# A minibinder against a CheX-like protein, change by change

Our starting design is a helical minibinder of 87 residues, and its target is a bacterial protein with a chemotaxis phosphatase CheX-like domain.

Target: MLETSIFEVFEKMFFLYLEPVKPTGADPCLKASISFTGAGGGTVDLYLSSDLAIRMAQNMLSIEADEVDDNQREDCAREAVNMICGHFLAMTDRNGHYDLTIPRCGPVDGPAPDSTGRLDYGVGDEKWAMTMILSESATHSESGVNEPGPAPGKGRAW

Starting design: MSERERAKEIVRRHKDEIRRDPFVNSVDDLLERLDEEEKEELKRGVFRRFSEKKGLEEDPEFVERLDEYSVYDLAIGIFSILREVER

Structure prediction before any mutation:
């Protein structure tokens, strides 16, 4: 499930241990997004509070908070959605073929929408908050589910 | 040179190829280009870094864990090291 991928990426890339929380009053400052098509379709959106984005960049780059610039925060957010989406697709449909977009990031233009597939997390302090939203397209992909399709390369089946 | 430093050197040498495609497939391509010694050095350095971030001074099961990590764990670690190298 998406939550497993969120926890794995945050632990191993950003060295943060997220806790599920109820939505807070903190406004996000960044939105990162990635889409996938192929055997299924959808979008993963990540909304980050300013303080969490800074901490993610601090930990990923091993630098101090006052050294984090805007480009580094955006790179960090793009990396997060890319890794989480890739991990999620691999865990849920190992044999599916997906095309992912290049992740995008920019300032938010409003609060995270209250939609199905919304997950909210924090790191202790409520100002360290994030929202992830998975939006899936209605599945009409007749992607030719080939079970059993050609086996993956044996040396790459981890 | 420490295992972590060796892994950073491998990542630095291949940074342009890794960055060309930030998805996990570029990591598979990288592994195909490395000889077996370099693959092992990269894996050991990446996963040692995970242990150090958990505060483990010594992990007596470290060698056994190398076979348990997925390619996605390795990809996460490689991109984390890439960002550290580029800072």
């Amino acid at each position: 499930m998406l939550e497993t991928s969120i926890f794995e990426v945050f632990e191993k890339m950003f060295f943060l241990y997220l806790e599920p929380v109820k939505p807070t009053g903190a406004d996000p400052c960044l939105k990162a997004s990635i889409s996938f098509t192929g055997a299924g379709g959808g979008t993963v959106d990540l909304y980050l509070s300013s303080d969490l984005a800074i901490r993610m960049a601090q930990n990923m780059l091993s630098i101090e908070a006052d050294e984090v610039d805007d480009n580094q925060r955006e790179d960090c957010a793009r990396e997060a959605v890319n890794m989480i989406c890739g991990h999620f697709l691999a865990m849920t449909d190992r044999n599916g073929h997906y095309d992912l977009t290049i992740p995008r990031c920019g300032p938010v233009d409003g609060p995270a929408p209250d939609s199905t597939g919304r997950l909210d997390y924090g790191v202790g302090d409520e100002k360290w908050a994030m929202t992830m939203i998975l939006s899936e397209s209605a599945t009409h992909s007749e992607s030719g589910v080939n079970e059993p399709g050609p086996a993956p390369g044996k040396g790459r089946a981890w | 040179m420490s295992e972590r430093e060796r892994a950073k050197e491998i990542v630095r040498r291949h940074k342009d190829e890794i960055r060309r495609d930030p998805f996990v497939n570029s990591v598979d391509d990288l592994l195909e280009r490395l000889d077996e010694e370099e693959k092992e050095e990269l894996k050991r350095g990446v996963f040692r870094r995970f242990s150090e971030k958990k505060g483990l001074e010594e992990d007596p099961e470290f060698v056994e864990r190398l076979d348990e990590y997925s390619v996605y764990d390795l990809a996460i670690g490689i991109f984390s090291i890439l960002r550290e190298v580029e800072r």

The binder's helix 5 lies across the target's helices, with I76 against target V9, K12, M13 and M83, and F79 against target E79 and M83. From binder helix 3, F50 and K53 rest on target K12 and F15, while K54 pairs with target E11.

Every structure and binding outcome here comes from computation, with nothing measured. We compare each mutant with the template, meaning the best design so far.

## R83→H

Once R83→H is introduced, the predicted interaction stays about the same. In helix 5, the binder's arginine lies against target M60 and forms salt bridges with D75 and E79. Histidine keeps the M60 contact and hydrogen-bonds to E79, which apparently makes up for the lost charge pairs. We keep arginine.

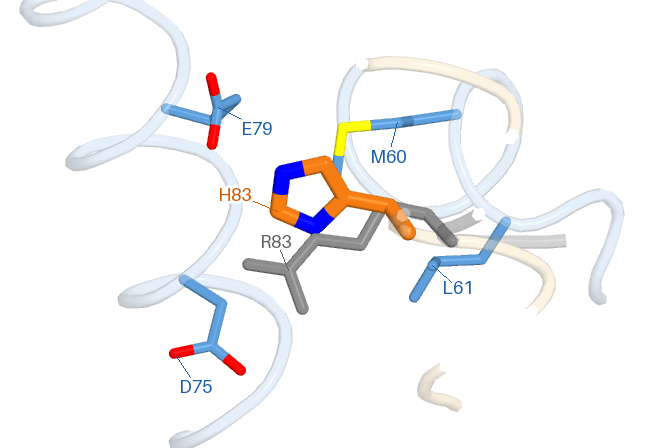
R83→H near target M60, L61, D75 and E79, with the old side chain gray, the new one orange and target residues blue. The close-ups each come from a single predicted structure, whose polar contacts are dashed; the text goes by what most predictions agree on, which may be fewer bonds.

## E84→R

Predicted binding by the E84→R mutant resembles that of the template. This helix 5 glutamate only grazes target M60, L61 and S62, and arginine likewise brushes M60 and S62. With so little contact, reversing the charge seems to matter little, and E84 stays.

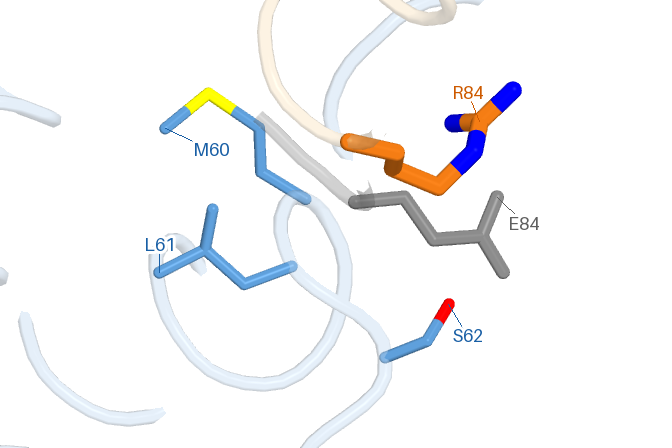
E84→R beside target M60, L61 and S62.

## L31→P

After L31→P, predicted affinity is reduced. The leucine, in binder helix 2, has no lasting contact with the target, yet the mutant cannot be placed reliably. Proline lacks the backbone NH that a helix needs, so the damage may be to the binder's own fold. We keep leucine.

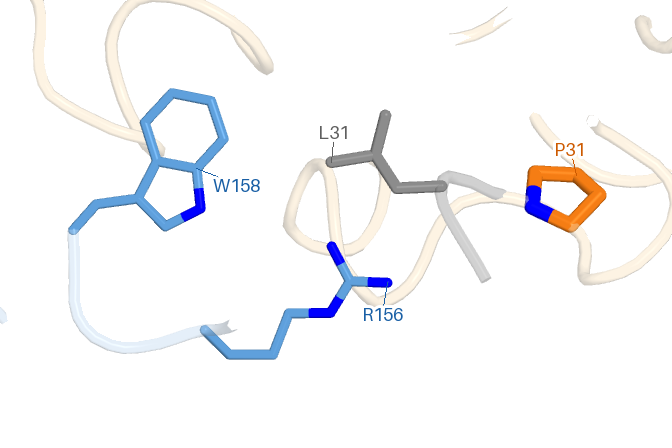
L31→P laid onto the template's pose, with target R156 and W158.

## K54→M

Introduce K54→M and you get an improvement in predicted binding. The helix 3 lysine gives up its salt bridge to target E11, and methionine settles against F15 and Y17 in a target loop. Binder F50 also gains contact with F15, and binder K53 hydrogen-bonds to target S62. A flexible, nonpolar side chain on these aromatic rings is plausibly worth more than an exposed charge pair. This mutant becomes the template.

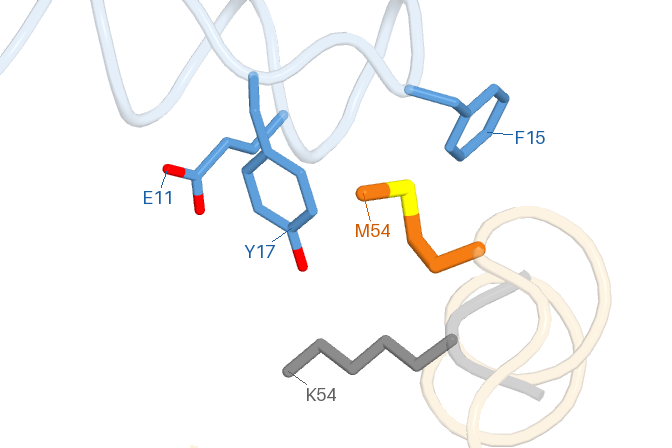
K54→M with target E11, F15 and Y17.

## P22→R and F79→L

Together, P22→R and F79→L probably make a worse binder, according to the prediction. The binder's loop proline skims target N82 and M83, whereas arginine finds no regular partner. In helix 5, leucine still touches target M83, as phenylalanine does. Binder Y72 gains contacts with target H87 and R94, and binder D73 with target E8, but these evidently fall short. We cannot say which change is responsible, and we keep neither.

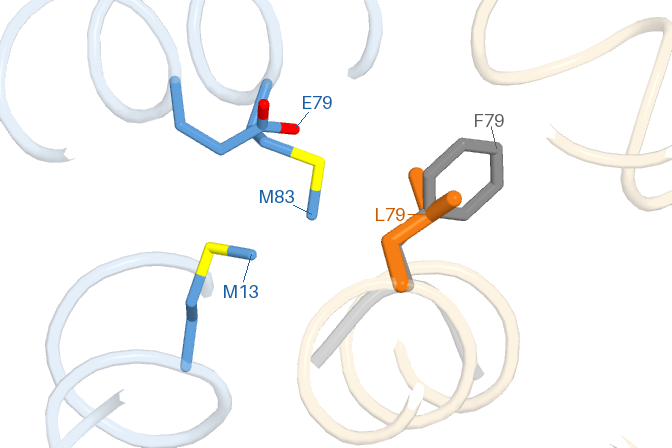
F79→L with target M13, E79 and M83.

## D28→E

Introduced into this binder, D28→E is a large improvement for predicted binding. The helix 2 aspartate just reaches target R94, the glutamate has no consistent contact, and binder I76 loses its contact with target H87. None of that explains the gain. Glutamate generally suits a helix better than aspartate, so a steadier binder is one possibility. This mutant is our new template.

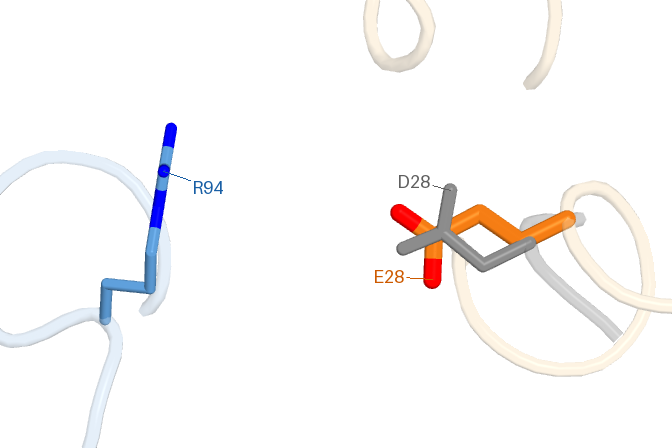
D28→E near target R94.

## D21→N and I76→T

Once D21→N and I76→T are introduced, the modelled interaction weakens sharply, and the mutant has no dependable placement. In the template, the binder's loop residue D21 forms a salt bridge with target R156, and I76 nestles against target E8, V9, K12 and M13. Asparagine removes the charge, while threonine puts a small polar group on a largely nonpolar patch. Either could be costly, and both are dropped.

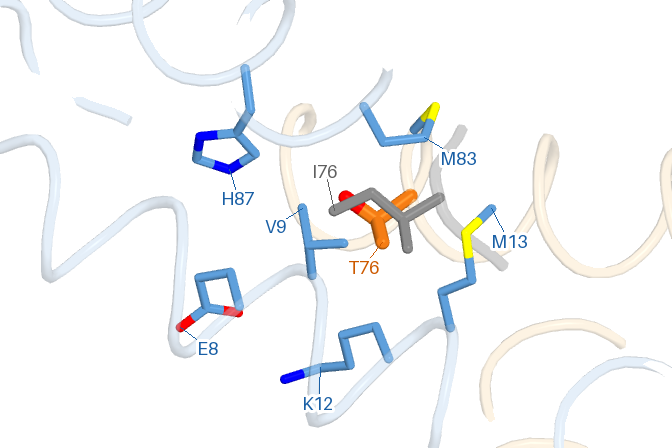
I76→T with target E8, V9, K12, M13, M83 and H87.

## F79→V

Predicted binding by the F79→V mutant trails far behind the template's. The binder's phenylalanine rests on target M83, and with valine the complex becomes uncertain. Valine is shorter and less comfortable in a helix, so it may fail to cover the methionine. F79 stays.

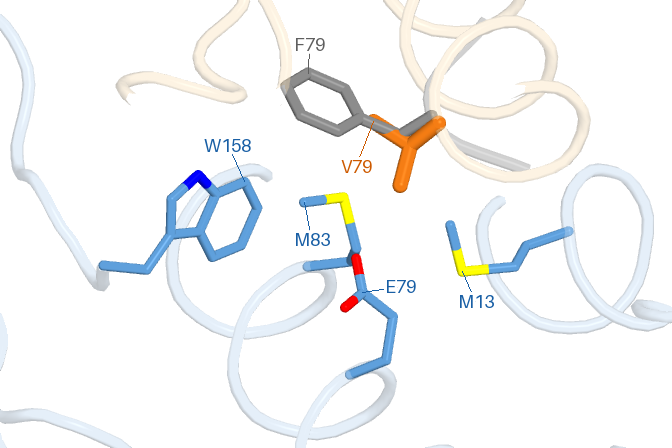
F79→V laid onto the template's pose, with target M13, E79, M83 and W158.

## F50→D

With F50→D, predicted affinity is greatly reduced. The helix 3 ring lies against target E11, K12 and F15. Aspartate holds none of these contacts, and the binder sits in a different pose. Replacing a broad nonpolar surface with a short acid near target E11 probably removes an anchor, so we keep F50.

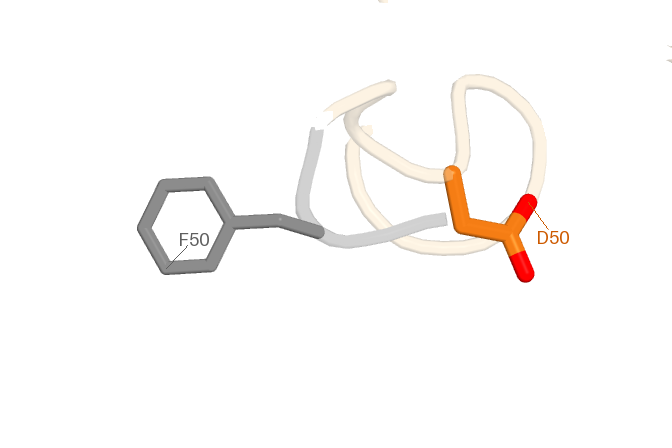
F50→D with the template laid onto the mutant's pose and no target residue drawn.

## Y72→F

Introduce Y72→F and you get a steep decline in predicted binding. In helix 5, the tyrosine leans on target A90 and M91, but phenylalanine meets H87 instead. Further along, binder S80 loses its hydrogen bond to the backbone of target M13, and binder E84 leaves target L61. In this template, removing the hydroxyl seems to disturb how the whole helix sits. Tyrosine stays.

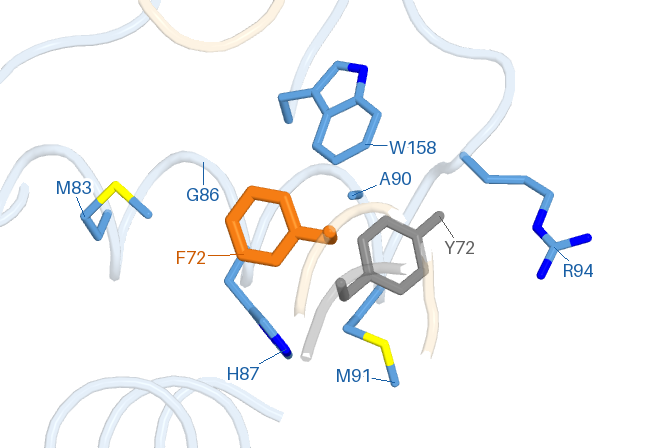
Y72→F with target M83, G86, H87, A90, M91, R94 and W158.

## R49→W

The prediction marks R49→W as probably a much worse binder. From helix 3, the arginine lies along target F15 and hydrogen-bonds to the backbone of target M60. The mutant finds no convincing arrangement on the target. A rigid, bulky tryptophan is unlikely to reproduce that combination of reach and polar tip, and we keep R49.

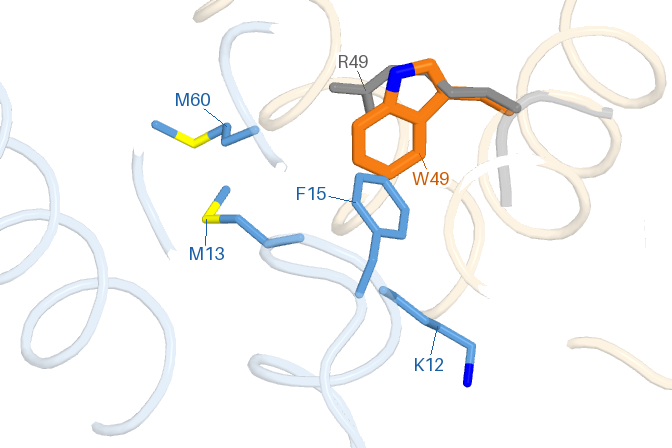
R49→W laid onto the template's pose, with target K12, M13, F15 and M60.

## F79→L and S80→T

Introduced together, F79→L and S80→T are a major setback for predicted binding, leaving the binder's position unresolved. In the template, F79 covers target M83, while its neighbor S80 sits against target M13 and hydrogen-bonds to its backbone. Threonine's extra methyl may crowd that spot, and leucine offers less surface than a ring. Their effects cannot be separated here, and neither goes forward.

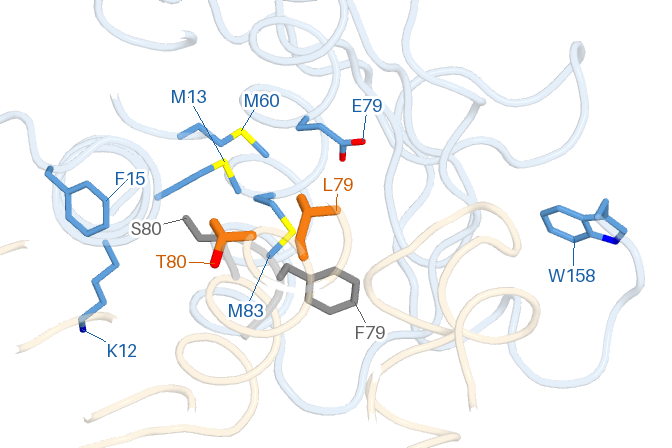
F79→L and S80→T with target K12, M13, F15, M60, E79, M83 and W158.

## P22→D and F50→K

Once P22→D and F50→K are introduced, the predicted interaction weakens. The binder's proline touches target R156 in this template, and aspartate does not. Lysine at binder position 50 still reaches target F15 and adds a salt bridge to E11, but loses K12. Binder R20 picks up target E79, N82 and W158, while binder R49, S80 and E84 lose their links to target M60, M13 and L61. The new salt bridges apparently do not repay these losses, and we discard both changes.

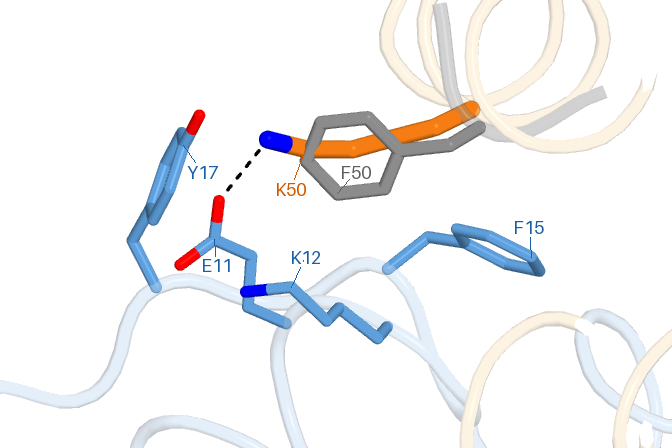
F50→K with target E11, K12, F15 and Y17.

## S70→T and I76→L

Predicted binding by the mutant with S70→T and I76→L surpasses that of the template. Binder position 70, in a loop, stays clear of the target with either residue. Leucine at 76 keeps isoleucine's contacts with target E8, V9, K12 and M13, and also reaches M83. A fuller fit to this patch is a reasonable explanation, though threonine could contribute indirectly. Both changes enter the template.

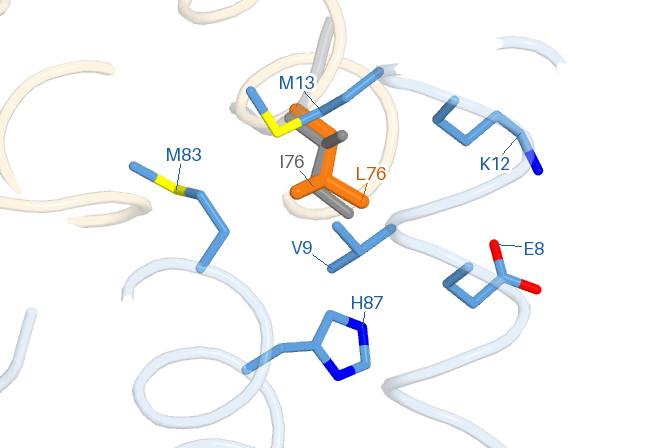
I76→L with target E8, V9, K12, M13, M83 and H87.

## V24→I and R49→I

After V24→I and R49→I, predicted affinity is much lower, and the mutant cannot be positioned with confidence. V24, in binder helix 2, has no persistent target contact. R49 supplies the hydrogen bond to the backbone of target M60, which an isoleucine side chain cannot make. That fits the tryptophan result, but the change at 24 may also hurt. We keep neither.

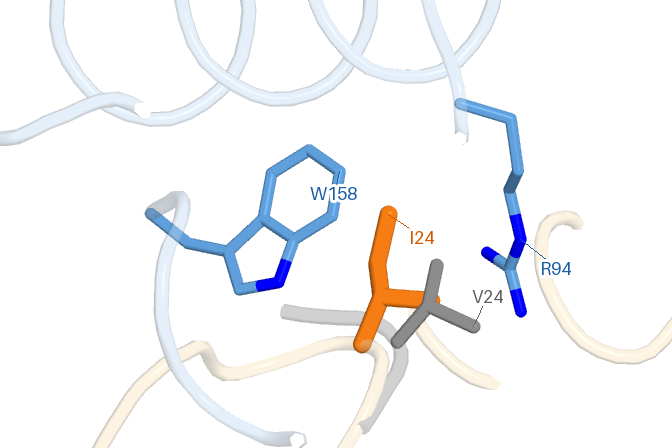
V24→I laid onto the template's pose, with target R94 and W158.

## P22→N and V24→I

Introduce P22→N and V24→I and you get a large drop in predicted binding. Neither binder residue engages the target in this template, and afterwards only the isoleucine brushes target A90 and R94. Binder R20 gains target E79 and N82, and binder L76 gains target H87. Meanwhile, binder R49 and K53 lose their hydrogen bonds to the backbone of target M60 and N59, and binder D73 loses its salt bridge to target K12. The pair seems to act at a distance, and the template stands.

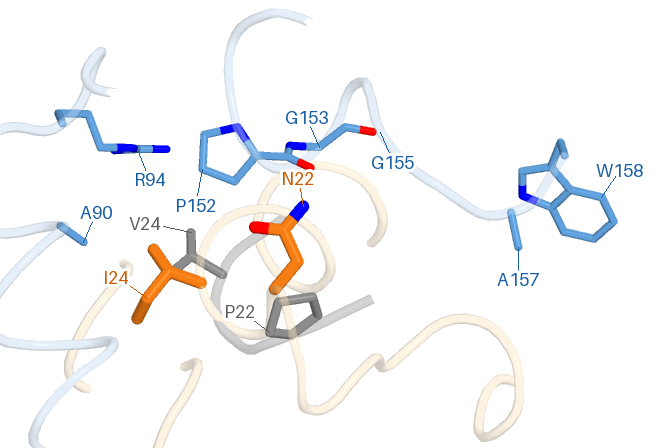
P22→N and V24→I with target A90, R94, P152, G153, G155, A157 and W158.

## Y72→F with T70 and L76 in place

On this template, Y72→F is probably neutral for predicted binding. The binder's tyrosine now only skims target H87, A90 and M91, and phenylalanine sits more closely against the same residues. The same change was very costly before T70 and L76 arrived, so the hydroxyl's value appears to depend on its surroundings. We keep tyrosine.

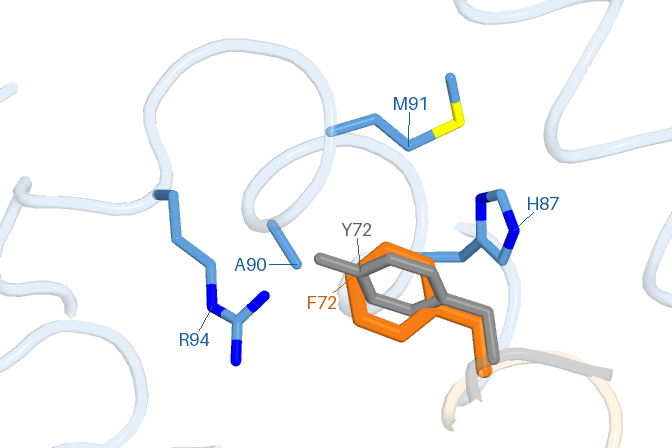
Y72→F with target H87, A90, M91 and R94.

## The final design and what the target wants

The best design carries D28→E, K54→M, S70→T and I76→L. It is predicted to bind far better than the start, and its modelled interface is confident.

Final design: MSERERAKEIVRRHKDEIRRDPFVNSVEDLLERLDEEEKEELKRGVFRRFSEKMGLEEDPEFVERLDEYTVYDLALGIFSILREVER

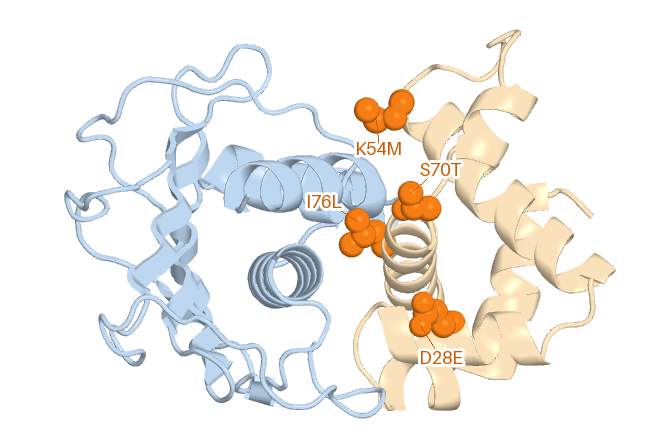
The final complex, with the target pale blue, the binder pale orange and the side chains that differ from the start as orange spheres.

The predictions favor a nonpolar center on binder helix 5: leucine at 76, tested only alongside T70, against target V9, M13 and M83, and phenylalanine at 79 over target M83. On helix 3, they favor an aromatic ring at 50 against target K12 and F15, and methionine at 54 against target F15 and Y17.

Around these, the favored design holds polar links: binder R49 and S80 to the backbone of target M60 and M13, binder K53 to target N59 and S62, and binder D73 to target K12. Away from the interface, glutamate is preferred at 28. Binder positions 83 and 84 tolerate the alternatives tried, while 72 depends on context.

The predictions argue against a charge at binder position 50, a smaller side chain at 79, losing arginine at 49, and proline at 31. Every mutant that replaces binder P22 or V24, or puts threonine at 76 or 80, also scores a predicted loss, though always with a second change that may share the blame.